Mutating a minibinder against a Cystobacterineae 8-oxo-dGTP diphosphatase

The binder covered an exposed strand edge and a neighboring hydrophobic patch on 8-oxo-dGTP diphosphatase from Cystobacterineae. The 83-residue design paired its fourth strand with that edge and laid its first helix across the patch.

Target sequence: MARRHIRVVGAMLQNAEGRYLITQRPPKATLPLLWEFPGGRVEEAESDEEALAREIREEMGVEVEVLEQALHTHHEYPSYDIDFRVYRCRLASPESEIKHLRVHDHCWVKLEDMSKYQFPDADAKTLAKLLGLEA

Starting binder: MRIRRVRLNENLSAEIDLDRGRVEIFDSNGKEKGSLDFNPKSIDKSDLLAVKLLIFATFESGPEAGEQARKLFREVRRQIRRR

A model of the two together, with the target as the first chain:
């Protein structure tokens, strides 16, 4: 079996005040109650933009405009590779329409205030847990 | 000289390409771990966040990621000003 290749997308979703949207993981999820930028795995036959739009609808019930890619990282592990791409985004729905469908909470955060929130570590074990992969 | 190399720590370094508007991150073995694109004429707070995310994702558990991200952002800004 060839090594699995996993595509993950995330959003730098900024509002007009220059704040970024972060979401909180549900209490029943792995790594519960930690904060993260919106996103998820890209499914087969999806573009990155389609995956981001789908994930944000599923998480919060709102529409986004996906803009240019901001960054890309590549992670190689014995059993799989991960390509992680982050896109700049803006809401195409009013902020008041955000629902907590698959997230516990959300916040609009200034860059200088990000340290007030706890995010998952970026190590191999944590990433495997976030993506539902074996060790 | 269009490419500037910056050591972030003993395990990571960066190359800044001002003509392309691109930063690439390499590990100690010279393997590329990630990249971002920026406007070669200017950078702002949204680019700082992108740099922070790039560094955090490539450090794998480095406690100094924020400091190294600010170092890299300042270096990119400095190189833009010198053009």
């Amino acid at each position: 079996m060839a090594r699995r290749h996993i595509r993950v997308v995330g959003a730098m979703l900024q509002n007009a005040e220059g704040r970024y949207l972060i979401t909180q993981r549900p209490p029943k999820a792995t790594l519960p109650l930690l904060w993260e930028f919106p996103g998820g795995r890209v499914e087969e036959a999806e573009s990155d933009e389609e995956a981001l739009a789908r994930e944000i609808r599923e998480e919060m019930g709102v529409e986004v405009e996906v803009l240019e890619q901001a960054l890309h990282t590549h992670h190689e592990y014995p059993s799989y590779d991960i390509d992680f791409r982050v896109y700049r985004c803006r809401l195409a729905s009013p902020e008041s329409e955000i629902k907590h469908l698959r997230v516990h909470d959300h916040c609009w955060v200034k860059l200088e205030d990000m340290s007030k929130y706890q995010f998952p570590d970026a190590d191999a074990k944590t990433l495997a847990k976030l993506l539902g992969l074996e060790a | 000289m269009r490419i500037r190399r910056v050591r972030l720590n003993e395990n990571l370094s960066a190359e800044i390409d001002l003509d392309r508007g691109r930063v690439e991150i390499f590990d100690s073995n010279g393997k590329e771990k990630g990249s971002l694109d920026f406007n070669p004429k200017s950078i702002d707070k949204s680019d700082l966040l992108a740099v922070k995310l790039l560094i955090f994702a490539t450090f794998e558990s480095g406690p100094e990621a924020g400091e190294q991200a600010r170092k890299l952002f300042r270096e990119v800004r400095r190189q833009i000003r010198r053009r």

Every structure and binding effect described here was computed, not measured. Each step mutated the binder's parent sequence, meaning the best design up to that point.

1. p.Leu49Phe/p.Leu54Met changed two helix leucines. Leu49 had nestled against target Met12, Tyr20, Phe37 and Leu111, while Leu54 grazed the target strand. Predicted binding was far weaker. Phe49 traded target Tyr20 for Met114, Met54 met target Leu71, and binder Leu48 lost target Leu111, suggesting that the ring displaced the helix.

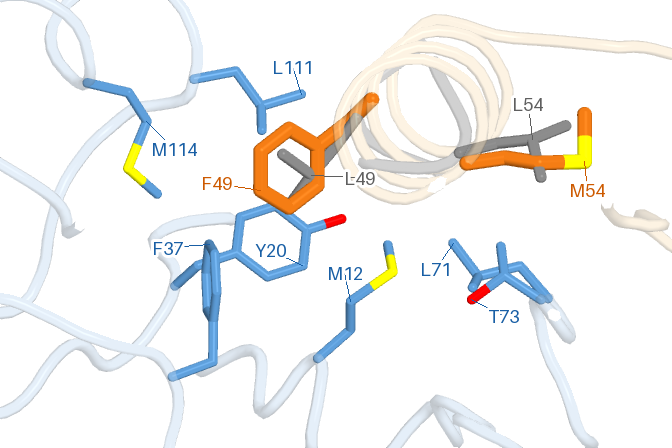
p.Leu49Phe/p.Leu54Met near target Met12, Phe37 and Leu71, with old side chains gray, new ones orange and target residues blue. Only one of the repeated predictions is pictured each time, with dashes for its possible hydrogen bonds; only those that persist from model to model count as bonds in the text.

2. p.Leu36Ala/p.Asp37Asn altered the binder strand, where Leu36 rested on target Leu71 and Asp37 skimmed target Ala70. Computed binding was essentially unchanged, and the parent sequence stayed. Asn37 hydrogen-bonded to target Gln69, Ala70 and Arg88, and further bonds appeared elsewhere, perhaps offsetting the packing that Ala36 lost.

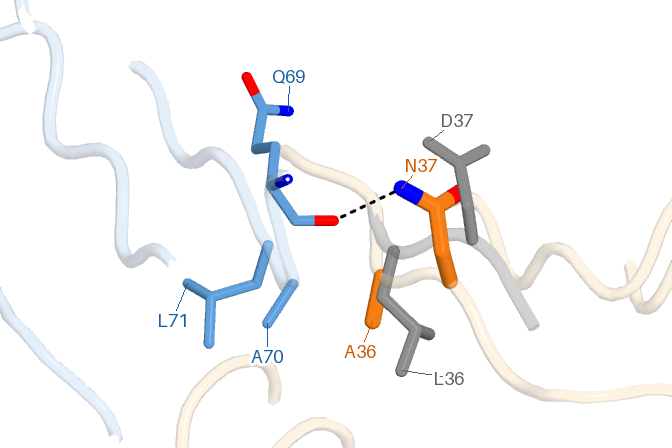
p.Leu36Ala/p.Asp37Asn beside target Gln69, Ala70 and Leu71.

3. p.Lys45Ile/p.Glu60Leu replaced a lysine salt-bridged to target Glu112 and a loop glutamate just touching target Ala122. The calculation strongly disfavored the pair and found no reliable placement for the binder. Losing the salt bridge may have contributed.

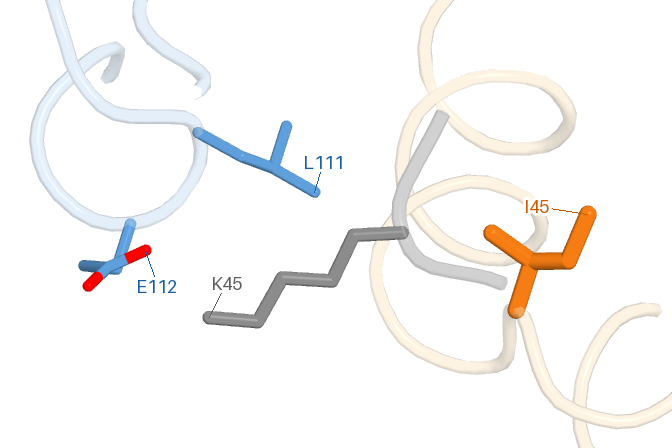
p.Lys45Ile, overlaid on the parent's pose, with target Leu111 and Glu112.

4. p.Gly34Ala/p.Asp37Glu enlarged two strand residues, Gly34 having brushed target His72 and Thr73, and Asp37 target Ala70. The variant came out far behind in the prediction. Its position was uncertain; possibly the paired strands left little room for a side chain at binder position 34.

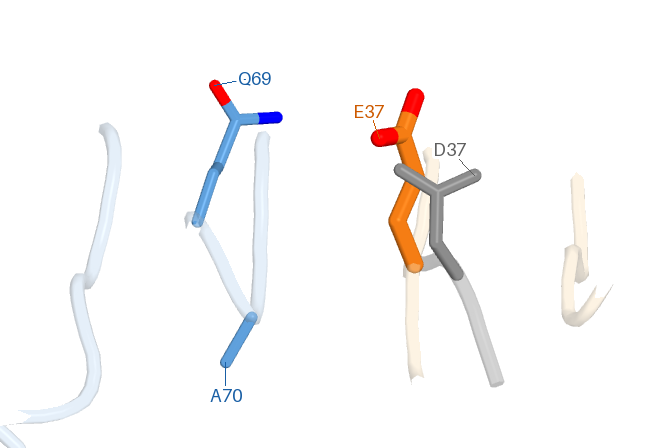
p.Asp37Glu next to target Gln69 and Ala70.

5. p.Lys33Arg/p.Glu60Arg replaced Lys33, backbone-bonded to target His74, and Glu60, at the fringe of target Ala122. Computed binding went down sharply. Arg33 kept the bond and Arg60 found no lasting partner, so the contacts did not explain the drop.

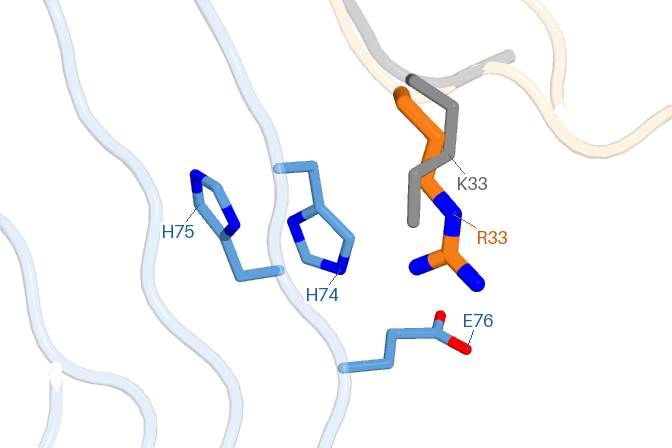
p.Lys33Arg alongside target His74, His75 and Glu76.

6. p.Lys33Arg/p.Leu49Lys changed the strand partner of target His74 and the leucine lying among target Met12, Tyr20, Phe37 and Leu111. This design underperformed badly in silico, yielding no dependable complex. Burying a charge in that hydrophobic patch was a plausible cost, although Arg33 was also present in step 5.

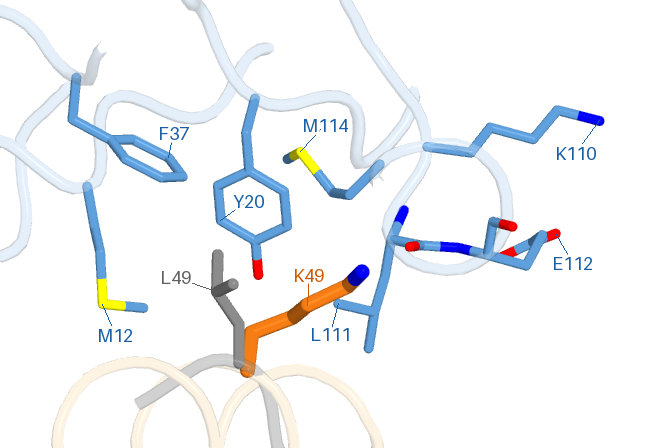
p.Leu49Lys, overlaid on the parent's pose, among target Met12, Tyr20, Phe37 and Leu111.

7. p.Asp47Asn/p.Ala50Met affected the helix, where Asp47 formed a salt bridge with target Arg88 and Ala50 sat against target Met12. Predicted binding was much weaker, with the docking unresolved. Either the missing charge or crowding by methionine could have been responsible.

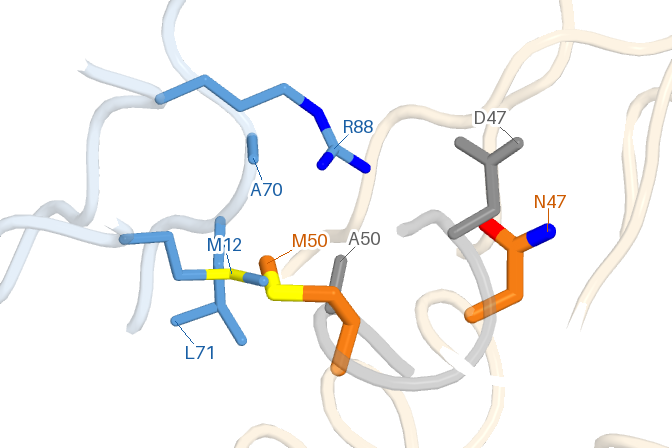
p.Asp47Asn/p.Ala50Met near target Met12, Leu71 and Arg88.

8. p.Gly34Gln/p.Leu53Val replaced the glycine grazing target His72 and Thr73 and a helix leucine pressed against target Met12, Phe37 and Leu71. The pair was heavily disfavored by the calculation, and no convincing arrangement emerged. Glutamine might have crowded the strands, or valine underfilled the patch.

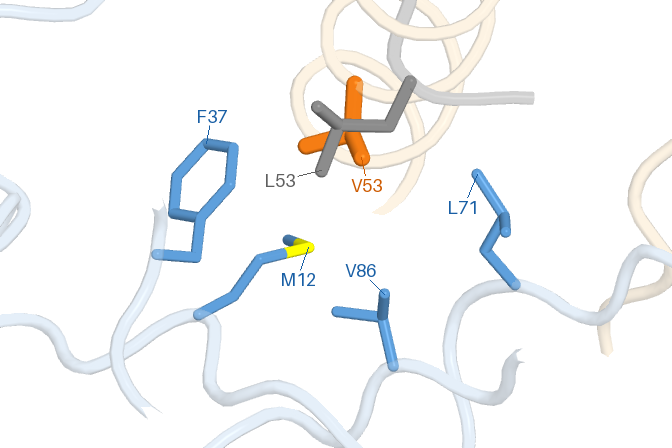
p.Leu53Val facing target Met12, Phe37, Leu71 and Val86.

9. p.Ser35Asp/p.Phe56Arg changed a strand serine backbone-bonded to target His72 and a helix phenylalanine that scarcely reached target Ala122. The variant came out ahead in the prediction and became the parent sequence. Asp35 kept the backbone bond and added another hydrogen bond to target His72. Arg56 bonded to the backbone of target Pro120 and lay against Ala122, while binder Phe59 gained target Ala124. Both new polar contacts probably suited the interface rim, but neither mutation was tested alone.

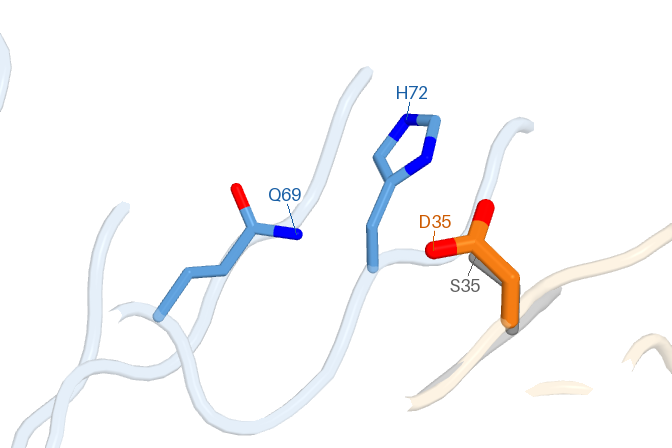
p.Ser35Asp with target Gln69 and His72.

10. p.Leu36Ala/p.Asp37Asn recurred in the new parent sequence, where Leu36 only brushed target Ala70 and Leu71, and Asp37 target Ala70. Computed binding went down. Ala36 contacted target Leu71 and Asn37 paired with target Ala70, but binder Asp35 lost its extra bond, and binder Leu48 and Leu54 lost their packing. Extending the strand pairing may have shifted the helix.

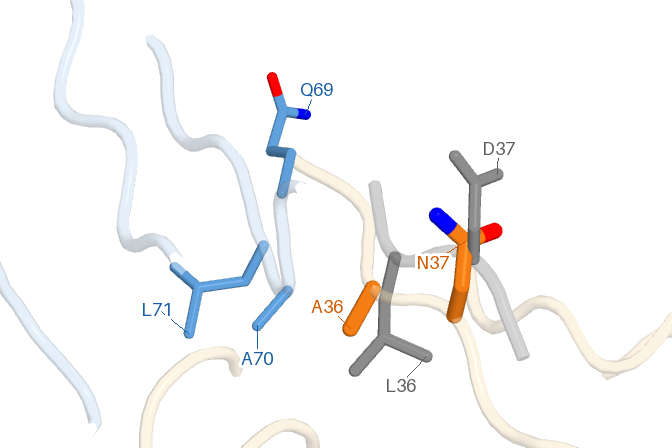
p.Leu36Ala/p.Asp37Asn opposite target Gln69, Ala70 and Leu71.

11. p.Lys33His/p.Phe59His replaced the backbone partner of target His74 and a loop phenylalanine surrounded by target His75, Ala122, Asp123, Ala124 and Leu127. In silico, the variant underperformed by a wide margin. His33 retained the bond, whereas His59 merely grazed target His75 and Ala122, and binder Leu54 left target Leu71. The smaller, more polar ring likely filled the site poorly.

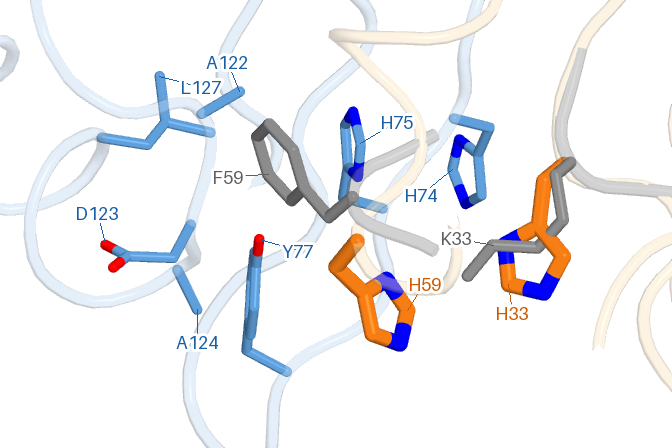
p.Lys33His/p.Phe59His near target His74, His75, Ala122 and Leu127.

12. p.Lys31Arg/p.Leu53Pro changed a loop lysine salt-bridged to target Glu76 and the leucine covering target Met12, Phe37 and Leu71. Predicted binding was far weaker, and the binder could not be placed reliably. Proline, lacking a backbone amide hydrogen, probably disrupted the helix.

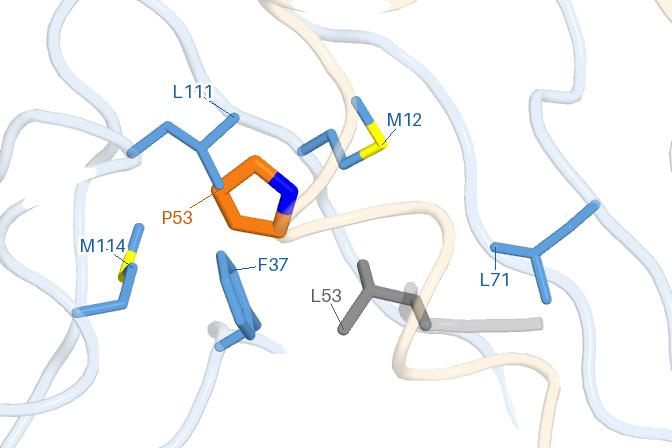
p.Leu53Pro, overlaid on the parent's pose, with target Met12, Phe37 and Leu71.

13. p.Thr58Ile/p.Phe59Ile replaced Thr58, lightly touching target Thr73 and His75, and the ring lodged between target His75 and the Ala122 region. The design fell far behind in the prediction, without a trustworthy geometry. Together with step 11, this suggested a preference for phenylalanine, though both steps carried second mutations.

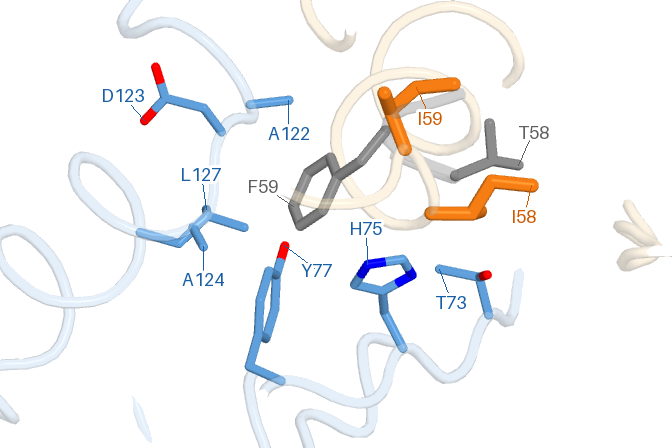
p.Thr58Ile/p.Phe59Ile among target Thr73, His75, Ala122 and Leu127.

14. p.Asp47Ser/p.Leu48Ile altered the salt-bridge partner of target Arg88 and a leucine leaning on target Leu111. Computed binding dropped steeply, leaving no well-defined complex. As in step 7, removal of the negative charge was a possible cause.

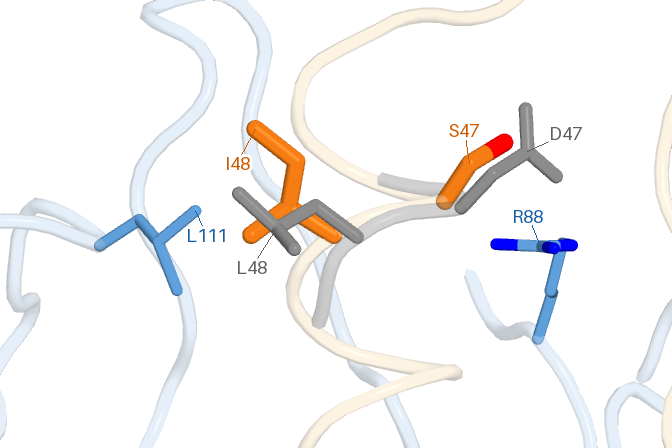
p.Asp47Ser/p.Leu48Ile beside target Arg88 and Leu111.

15. p.Leu53Arg/p.Phe59His changed the leucine on target Met12, Phe37 and Leu71 and the phenylalanine beside target His75 and Leu127. The calculation strongly disfavored it and left the binding mode uncertain. Arginine presumably suited the nonpolar patch poorly, and His59 may have added to the cost.

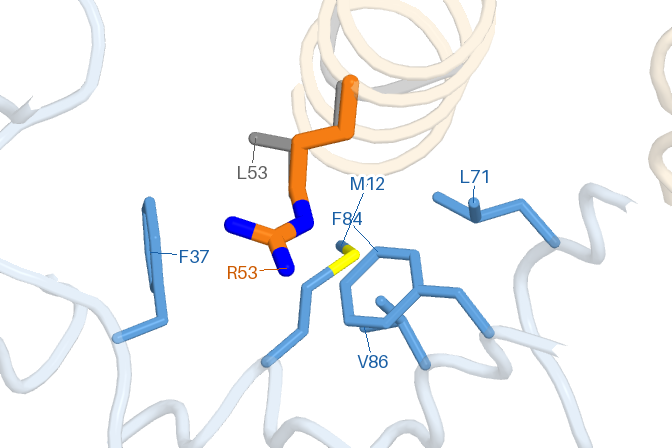
p.Leu53Arg, overlaid on the parent's pose, facing target Met12, Phe37 and Leu71.

16. p.Leu53Ile/p.Val76Ile replaced that same leucine, on target Met12, Phe37 and Leu71, and a second-helix valine with no persistent target contact. The variant outperformed the parent sequence in silico and succeeded it. Ile53 kept the same partners, and Ile76 stayed off the interface. Better shape fit or internal packing was conceivable, but the contacts did not explain the gain.

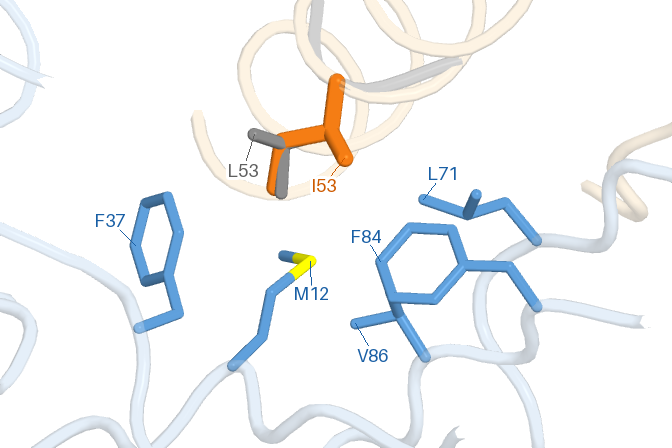
p.Leu53Ile with target Met12, Phe37, Leu71, Phe84 and Val86.

17. p.Leu36Ala/p.Ala57Ser changed Leu36, resting on target Leu71, and Ala57, which fitted against target Thr73 and Phe84 while its backbone bonded to target His75. Predicted binding was weaker. Ala36 still reached target Leu71, but Ser57 retained only target Thr73. As in step 10, backbone pairing with target Ala70 appeared while binder Asp35 and Leu54 lost contacts, hinting at a similar shift.

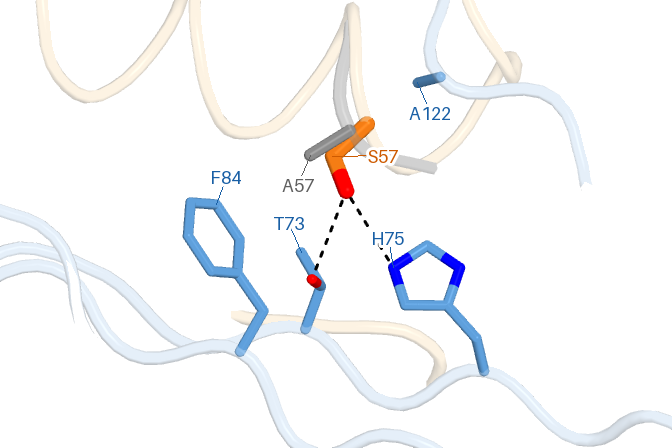
p.Ala57Ser near target Thr73, His75 and Phe84.

18. p.Ala57Ser/p.Thr58Leu altered the helix end, where Ala57 contacted target Thr73, His75 and Phe84, and Thr58 skimmed target Thr73. The pair came out far behind in the prediction. Ser57 hydrogen-bonded to target Thr73 and His75, and Leu58 met target Thr73, yet binder Lys52, Arg56 and Phe59 lost packing against target Leu111, Ala122 and His75, respectively. Both Ser57 variants lost target Phe84, so a hydroxyl may have fitted poorly there.

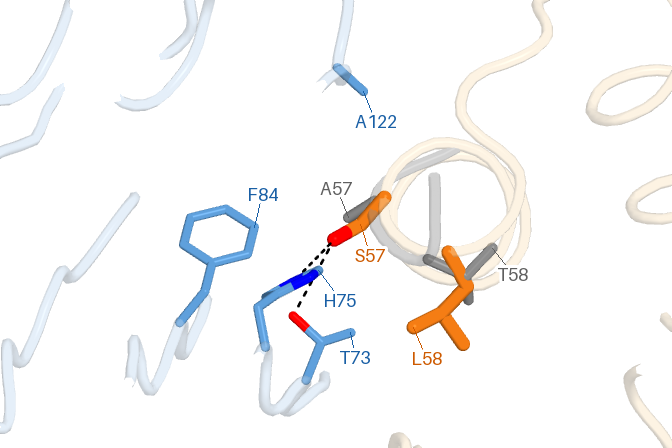
p.Ala57Ser/p.Thr58Leu beside target Thr73, His75, Phe84 and Ala122.

The best design came from step 16 and carried p.Ser35Asp/p.Leu53Ile/p.Phe56Arg/p.Val76Ile. Its predicted binding was far stronger than the starting binder's, and its interface was modelled with confidence.

Final binder: MRIRRVRLNENLSAEIDLDRGRVEIFDSNGKEKGDLDFNPKSIDKSDLLAVKILIRATFESGPEAGEQARKLFREIRRQIRRR

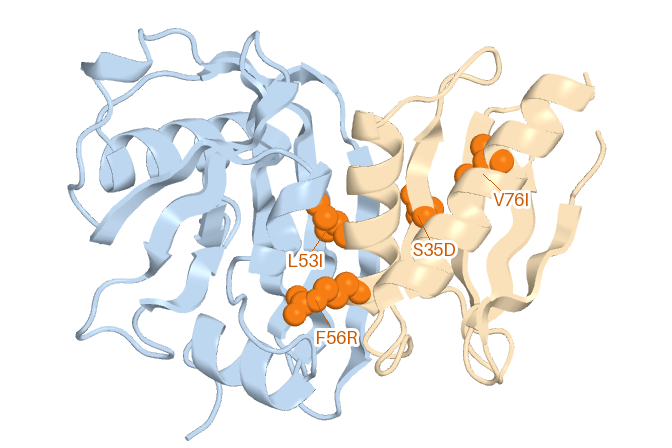
The final complex, with the target pale blue, the binder pale orange and side chains differing from the start as orange spheres.

For this target, the predictions favored a binder strand paired through positions 33 and 35 with target His74 and His72, with Asp35 adding a hydrogen bond. Beside it, they favored aliphatic binder residues (Leu36, Leu48, Leu49, Ile53 and Leu54) over the patch formed by target Met12, Phe37, Leu71 and Leu111, with small alanines at binder positions 50 and 57. Binder Arg56 and Phe59 offered a long hydrogen-bond donor and a nonpolar ring to the region around target Ala122. Binder Lys31, Lys45 and Asp47 complemented the charges of target Glu76, Glu112 and Arg88.

The predictions disfavored variants with charge or proline in the hydrophobic patch, extra bulk at binder positions 34, 49 or 50, serine at 57, neutralized salt bridges or a replacement for Phe59. Because the mutations came in pairs, each single-position preference remained an inference.